Biochemist: A phenylalanine sits among glutamates on a helix of our target, a RelE/ParE family toxin from Flavobacterium. The binder is a nanobody, and both chains are numbered sequentially.

Target: MKRKHKFVITATATTDILEAFEYYEFAQSGLGIAFLQSLNLSYQSIDGSPEVYRKVFKNYRQAKLKRYPYVIVYYVKFNEIIVTRVFNTYQNPI

Starting nanobody: EVQLQASGGGLVQAGGSLRLSCAASGSEFEILRLAWYRQSPGKERELVAKSLPRRTKYADSVKGRFTISNDAAKNTVDLQMNSLKPEDTAVYYCNALPWSPGGRELDFDGVWGQGTQVTVSS

Backbone model:
Amino acid sequence: MKRKHKFVITATATTDILEAFEYYEFAQSGLGIAFLQSLNLSYQSIDGSPEVYRKVFKNYRQAKLKRYPYVIVYYVKFNEIIVTRVFNTYQNPI
Amino acid sequence: EVQLQASGGGLVQAGGSLRLSCAASGSEFEILRLAWYRQSPGKERELVAKSLPRRTKYADSVKGRFTISNDAAKNTVDLQMNSLKPEDTAVYYCNALPWSPGGRELDFDGVWGQGTQVTVSS
Repeated sequence: MKRKHKFVITATATTDILEAFEYYEFAQSGLGIAFLQSLNLSYQSIDGSPEVYRKVFKNYRQAKLKRYPYVIVYYVKFNEIIVTRVFNTYQNPI
Repeated sequence: EVQLQASGGGLVQAGGSLRLSCAASGSEFEILRLAWYRQSPGKERELVAKSLPRRTKYADSVKGRFTISNDAAKNTVDLQMNSLKPEDTAVYYCNALPWSPGGRELDFDGVWGQGTQVTVSS
């Protein structure tokens, strides 16, 4: 399936994702993959309708992952979606 | 595209050592997990060791005897096997889960290398 936008994952967001993957995958083989599957589905949803998610600060938007206590923080710039954080809501309550 | 090559197998006496290497080649990529598996005839493929970004995990049967490590000079992820036993005889495979931060699809089976035979004689 072709994406409508170019996704740009910042260094900070990349670190967030790697830490989440390692946490789940160390707990049980396959759980890290399941987390990444949920993340990819959320990327597809954001790509389809990036403006439907609530703004939380300036032009930054927040989309919750299903089944995982994480949120994706991003903004839209031209034809790009810039993912700046993927953080754990238990450690960063909202 | 990522390609893996496992090497370093051979015949060794019980109590001996071998070092297996998994070389990754292809496009620039991040590796989320690299794992070593083995398969004896008539048995299912089993996990031997896995390397995550900051952690490693070993099967109980090899803990204390096998060590996974990076070899930056060769650009490989190696499996040092010490105190080898006849029950370690198997074909050893490496498996990598490559990742792109913006990737839309993951190959959840990862990429498999061709196996390398390890035979431990008594």

How do they meet?

Structural biologist: That residue, the toxin's Phe21, lies against the nanobody's Leu32 and Leu97. CDR2 faces the toxin's acidic Glu19, Glu22 and Glu25, while CDR3 covers hydrophobic side chains such as Ile17, Ile33 and Leu36. All structures and outcomes here are computed, so they are plausible but untested by experiment.

Biochemist: What does Trp99Leu do in CDR3?

Structural biologist: It gives a predicted loss. Tryptophan rests on the toxin's Thr14, Ile17 and Leu18, and with leucine no reliable binding arrangement emerges. This design may depend on the broad ring for its seating.

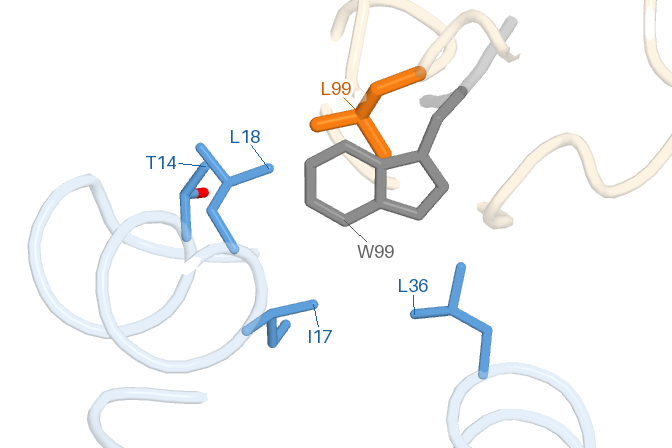
Trp99Leu beside the toxin's Thr14, Ile17, Leu18 and Leu36, with the old side chain gray, the new one orange and target residues blue. In every panel, a dashed line is a polar contact in that particular model; the description keeps to bonds found in a majority of the models.

Biochemist: And Glu30Arg/Lys57Ile/Arg104Ser, one swap in each CDR?

Structural biologist: A predicted gain, making this the running best. Arg30 brushes the toxin's Thr14 and Leu18, and Ile57 packs on its Phe26, which lysine only grazed. Arg104 hydrogen-bonded to the toxin's Met1 but sat near its positive Arg3; serine removes that likely repulsion and bonds through its backbone to the toxin's Asn40. Any of these could contribute.

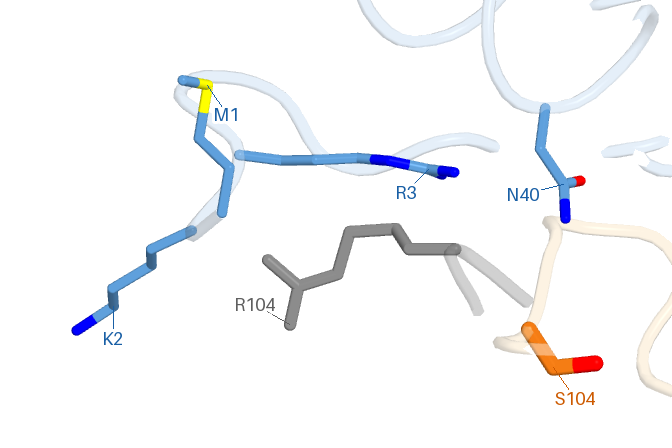
Arg104Ser with the toxin's Met1, Lys2, Arg3 and Asn40.

Biochemist: What about Pro101Phe, in CDR3?

Structural biologist: The prediction is a loss. Proline packs on the toxin's Ile9 and makes a backbone hydrogen bond to its Tyr43. The variant cannot be placed with confidence, perhaps because proline's rigidity helps shape the loop.

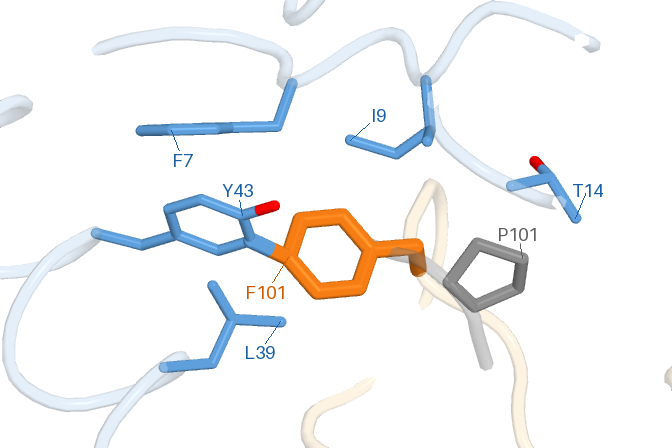
Pro101Phe near the toxin's Phe7, Ile9 and Tyr43.

Biochemist: How does Pro53Lys/Pro101Trp fare?

Structural biologist: It brings a large predicted loss. Pro53, in CDR2, lay against the toxin's Phe21 and Glu22, and Pro101 against its Ile9. Removing both may loosen two loops, but the resulting complex is too uncertain to apportion blame.

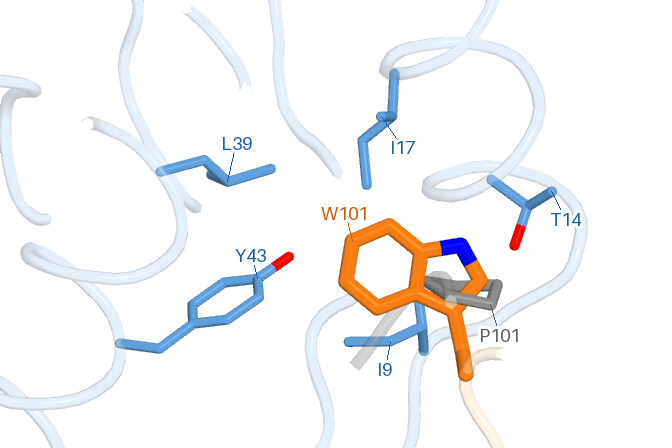
Pro101Trp near the toxin's Ile9, Thr14 and Tyr43.

Biochemist: And Leu52His, in CDR2?

Structural biologist: No real change is predicted. Leucine touches the toxin's Glu22, whereas histidine leans on its Glu25. The nanobody's Arg33 loses its salt bridge and Arg55 some contact with Glu22, without evident cost.

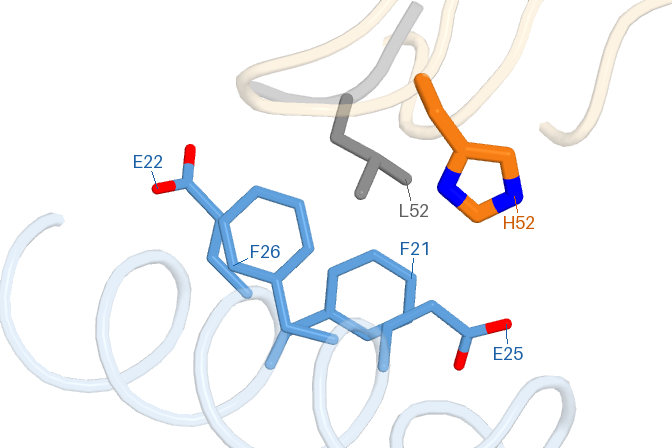
Leu52His among the toxin's Phe21, Glu22, Glu25 and Phe26.

Biochemist: What happens with Lys50Arg, in the same loop?

Structural biologist: A predicted loss follows. Lysine only skims the toxin's Glu25 and Ser29, and the arginine variant has no dependable placement. The charge is unchanged, so the bulkier tip may fit poorly, though such faint contacts explain little.

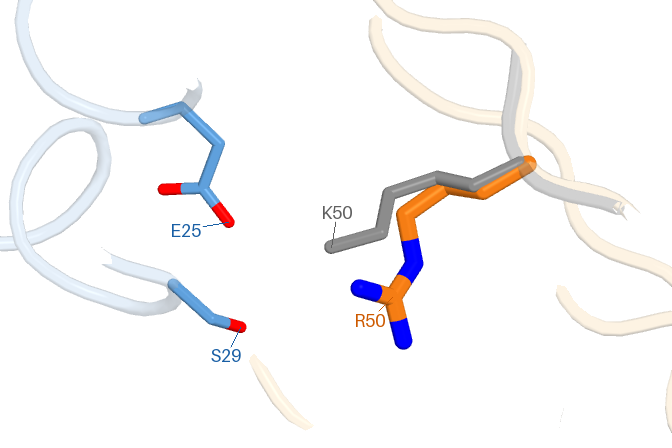
Lys50Arg, laid onto the earlier design's pose, with the toxin's Glu25 and Ser29.

Biochemist: And Arg30Val, in CDR1?

Structural biologist: The prediction stays level. Valine packs on the toxin's Leu18, which arginine only brushed, while the nanobody's Arg33 loses its salt bridge. Position 30 apparently needs no positive charge.

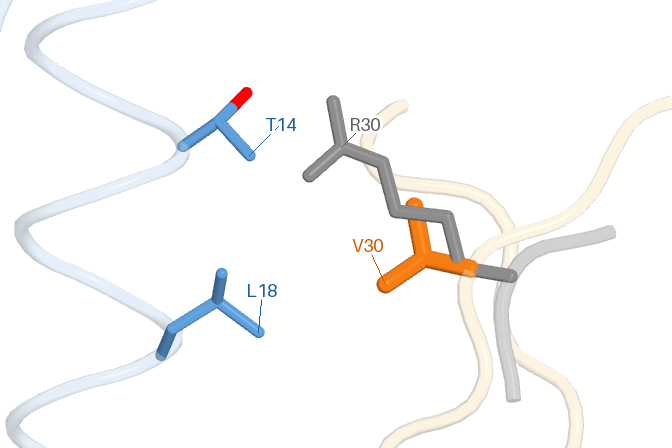
Arg30Val beside the toxin's Thr14 and Leu18.

Biochemist: What does Pro101Leu do?

Structural biologist: It registers as a predicted loss. Leucine could in principle replace proline's hydrophobic contact with the toxin's Ile9, yet no trustworthy complex results. That again suggests proline contributes backbone shape.

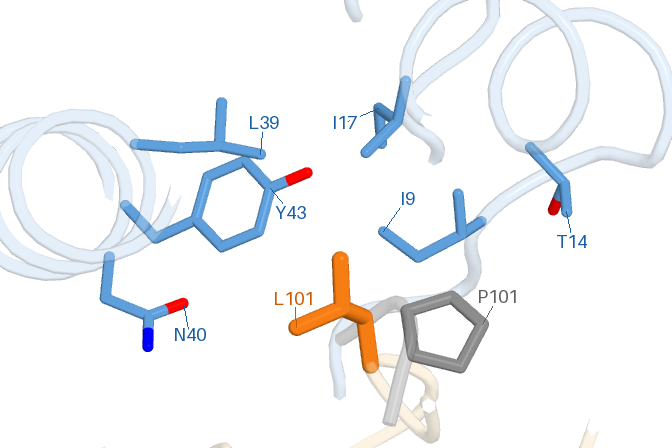
Pro101Leu near the toxin's Ile9, Ile17 and Tyr43.

Biochemist: And Pro53Tyr, in CDR2?

Structural biologist: This is a predicted gain and becomes the running best. Where proline touched the toxin's Phe21 and Glu22, tyrosine spreads across Thr15, Leu18, Glu19 and Glu22, with a backbone hydrogen bond to Glu22. A flat ring can cover both leucine and the carbon stems of glutamates, which probably outweighs the salt bridges lost by the nanobody's Arg33 and Arg55.

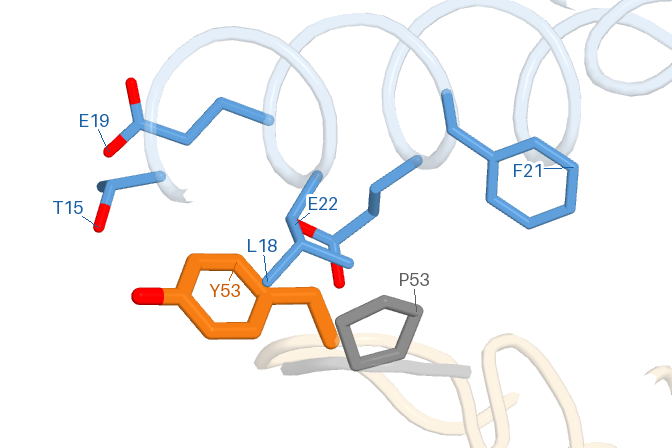
Pro53Tyr with the toxin's Thr15, Leu18, Glu19, Phe21 and Glu22.

Biochemist: What about Pro101Leu/Glu105Pro, both in CDR3?

Structural biologist: Together they are neutral in the prediction. Leu101 only grazes the toxin's Phe7 and Ile9, giving up proline's closer packing and bond to Tyr43. Pro105 packs on the toxin's Leu36, where glutamate had no lasting contact. The new proline may compensate, or Tyr53 may make the design more forgiving.

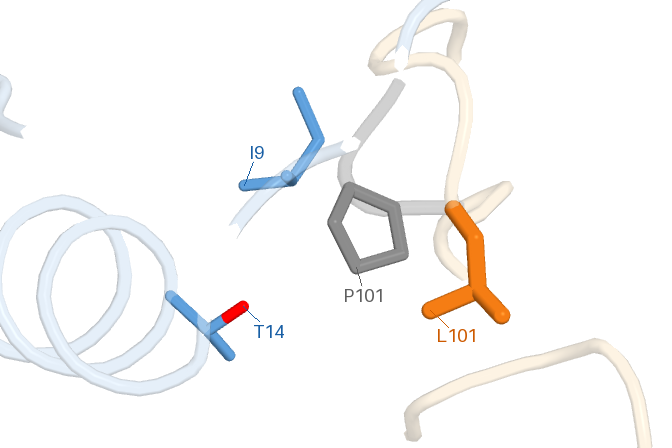
Pro101Leu beside the toxin's Ile9 and Thr14.

Biochemist: How does Tyr53Phe/Ser104Arg/Phe108His compare?

Structural biologist: It comes out about even. Phe53 keeps tyrosine's contacts, suggesting the hydroxyl is dispensable. Arg104 retains the backbone bond to the toxin's Asn40, so arginine is tolerable in this setting. His108, in CDR3, keeps phenylalanine's contact with the toxin's Ile33 but not Gln37.

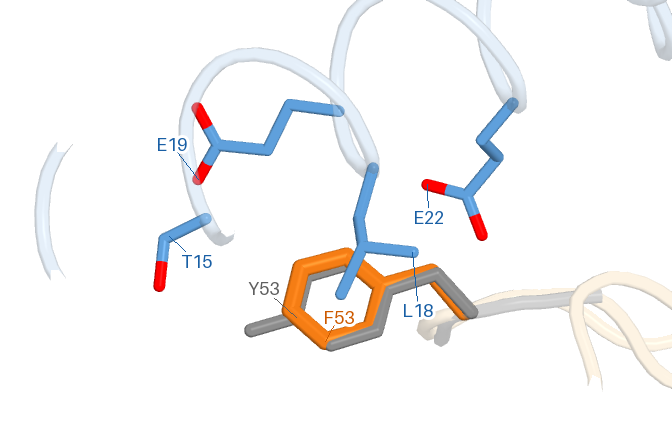
Tyr53Phe against the toxin's Thr15, Leu18, Glu19 and Glu22.

Biochemist: And Ile31Leu, in CDR1?

Structural biologist: The predicted outcome is essentially unchanged. Neither side chain touches the toxin consistently, and some CDR3 contacts shift without net effect.

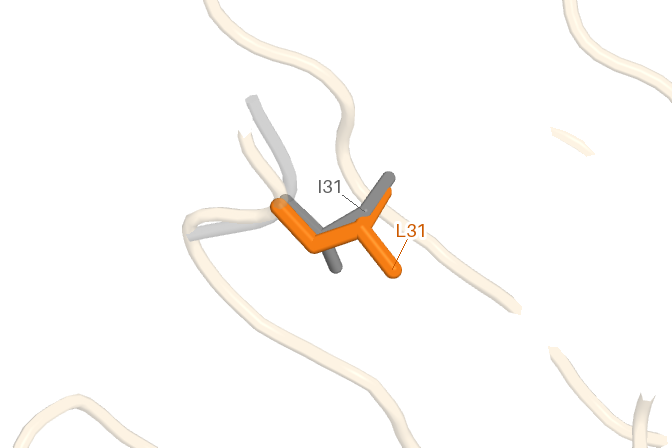
Ile31Leu, with no target residue close enough to be drawn.

Biochemist: What comes of Leu52Glu/Ser104Tyr?

Structural biologist: A predicted loss. Leu52 packed on the toxin's Glu22 and Glu25; glutamate instead puts negative charge beside Glu25, and the nanobody's Tyr53 and Arg55 lose their backbone bonds to Glu22. Tyr104 trades the bond to the toxin's Asn40 for contacts with Met1, Arg3 and Gln44. Repulsion is the likelier culprit, though neither swap is isolated.

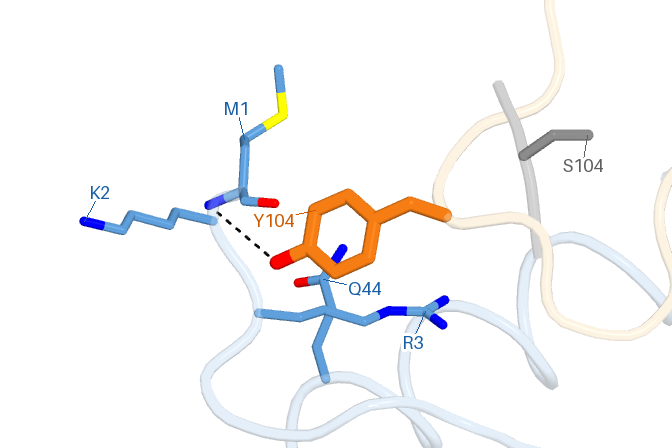
Ser104Tyr with the toxin's Met1, Lys2, Arg3 and Gln44.

Biochemist: And Leu52Ile/Leu97Phe/Leu106Tyr, across CDR2 and CDR3?

Structural biologist: Neither gain nor loss is predicted. Ile52 adds contact with the toxin's Phe21 and Phe26, and Phe97 with its Phe21 and Leu36. However, Tyr106 loses the toxin's Ile33, and Tyr53 loses Thr15 and the bond to Glu22. Extra packing in one place seems to cost it elsewhere.

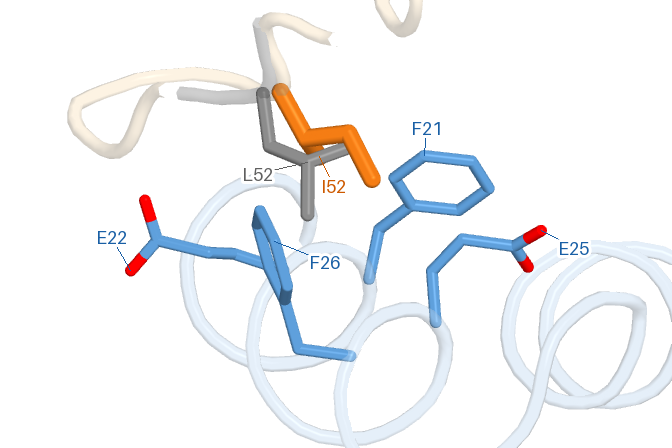
Leu52Ile among the toxin's Phe21, Glu22, Glu25 and Phe26.

Biochemist: What about Arg33Ser/Glu105Pro?

Structural biologist: The pair yields a predicted gain and is now the running best. Arg33, in CDR1, was only skimming the toxin's Glu25 and Ile33, and serine makes no steady contact. Pro105 again packs on the toxin's Leu36, and Leu52 reaches its Phe26, although the bonds to Tyr43 and Asn40 go. Shedding an underused long side chain and stiffening CDR3 could both help.

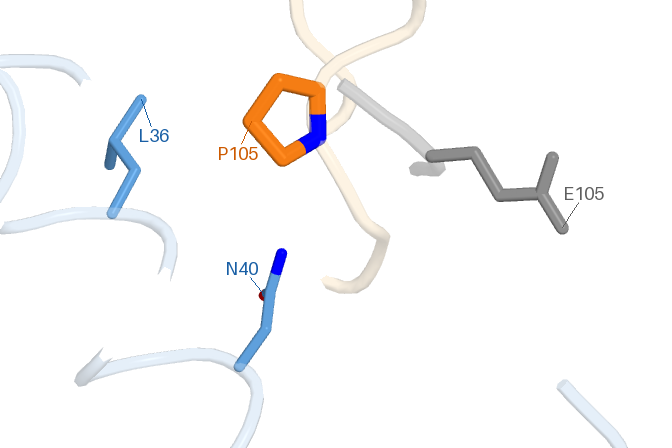
Glu105Pro, with the old binder laid onto the new pose, near the toxin's Leu36 and Asn40.

Biochemist: And Pro105Tyr?

Structural biologist: It makes little predicted difference. Tyrosine loses proline's contact with the toxin's Leu36, but the nanobody's Leu32 picks that residue up, and Pro101 regains its bond to Tyr43. Proline itself therefore seems inessential at 105.

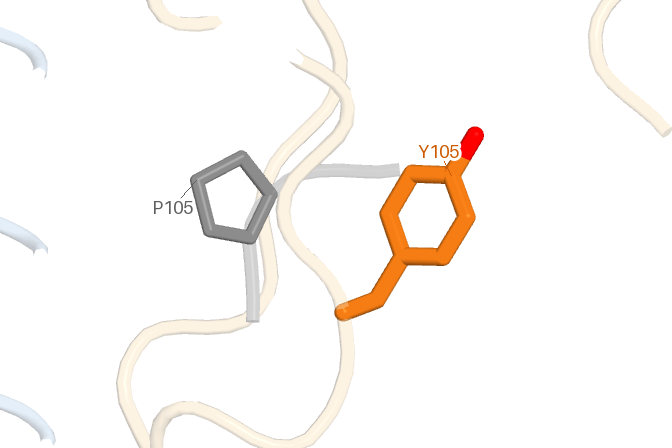
Pro105Tyr, with the old binder laid onto the new pose and no target residue close enough to be drawn.

Biochemist: What does Trp99Leu do on this background?

Structural biologist: Here it produces a large predicted gain and is carried forward. Tryptophan touched the toxin's Thr14, Ile17, Leu18 and Leu36, while leucine touches only Ile17, and Pro101 leaves Ile9. But the nanobody's Leu32 now reaches the toxin's Leu18, and Ser33 and Leu52 both meet its Phe21. The smaller side chain may let CDR1 and CDR2 settle closer. This swap was a predicted loss in the starting design, so its value depends on the swaps accumulated since.

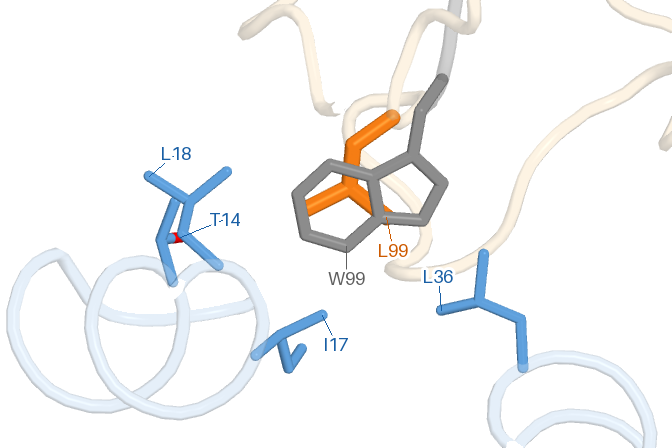
Trp99Leu beside the toxin's Thr14, Ile17, Leu18 and Leu36.

Biochemist: Which design is best overall?

Structural biologist: That last one, carrying Glu30Arg/Arg33Ser/Pro53Tyr/Lys57Ile/Trp99Leu/Arg104Ser/Glu105Pro. It is a large predicted gain over the start, and its interface is modelled with confidence.

Final nanobody: EVQLQASGGGLVQAGGSLRLSCAASGSEFRILSLAWYRQSPGKERELVAKSLYRRTIYADSVKGRFTISNDAAKNTVDLQMNSLKPEDTAVYYCNALPLSPGGSPLDFDGVWGQGTQVTVSS

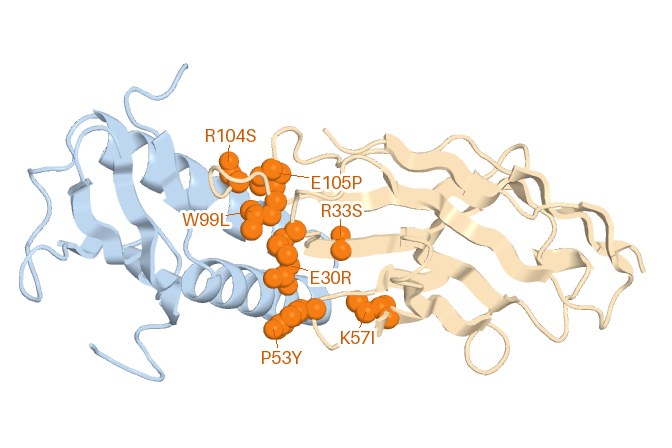
The final complex, with the toxin pale blue, the nanobody pale orange and side chains that differ from the start as orange spheres.

Biochemist: So what does this target want from a binder?

Structural biologist: The predictions favor close, mostly hydrophobic packing around the toxin's Phe21, supplied by the nanobody's Leu32, Ser33, Leu52 and Leu97. They favor an aromatic ring at nanobody position 53, lying across the toxin's Leu18 and neighbouring glutamates. In the final model, the nanobody's Ile57 covers the toxin's Phe26, and Pro105 and Phe108 cover its Leu36. The toxin's acidic residues get complementary partners: Lys50 pairs with Glu25, Arg54 pairs with Glu19, and the CDR2 backbone bonds to Glu22.

They argue against acid at nanobody position 52, arginine at 50, and replacing Pro101 on its own. Position 99 needs a hydrophobic side chain sized to its surroundings: tryptophan in the starting design, leucine once the other swaps are in place.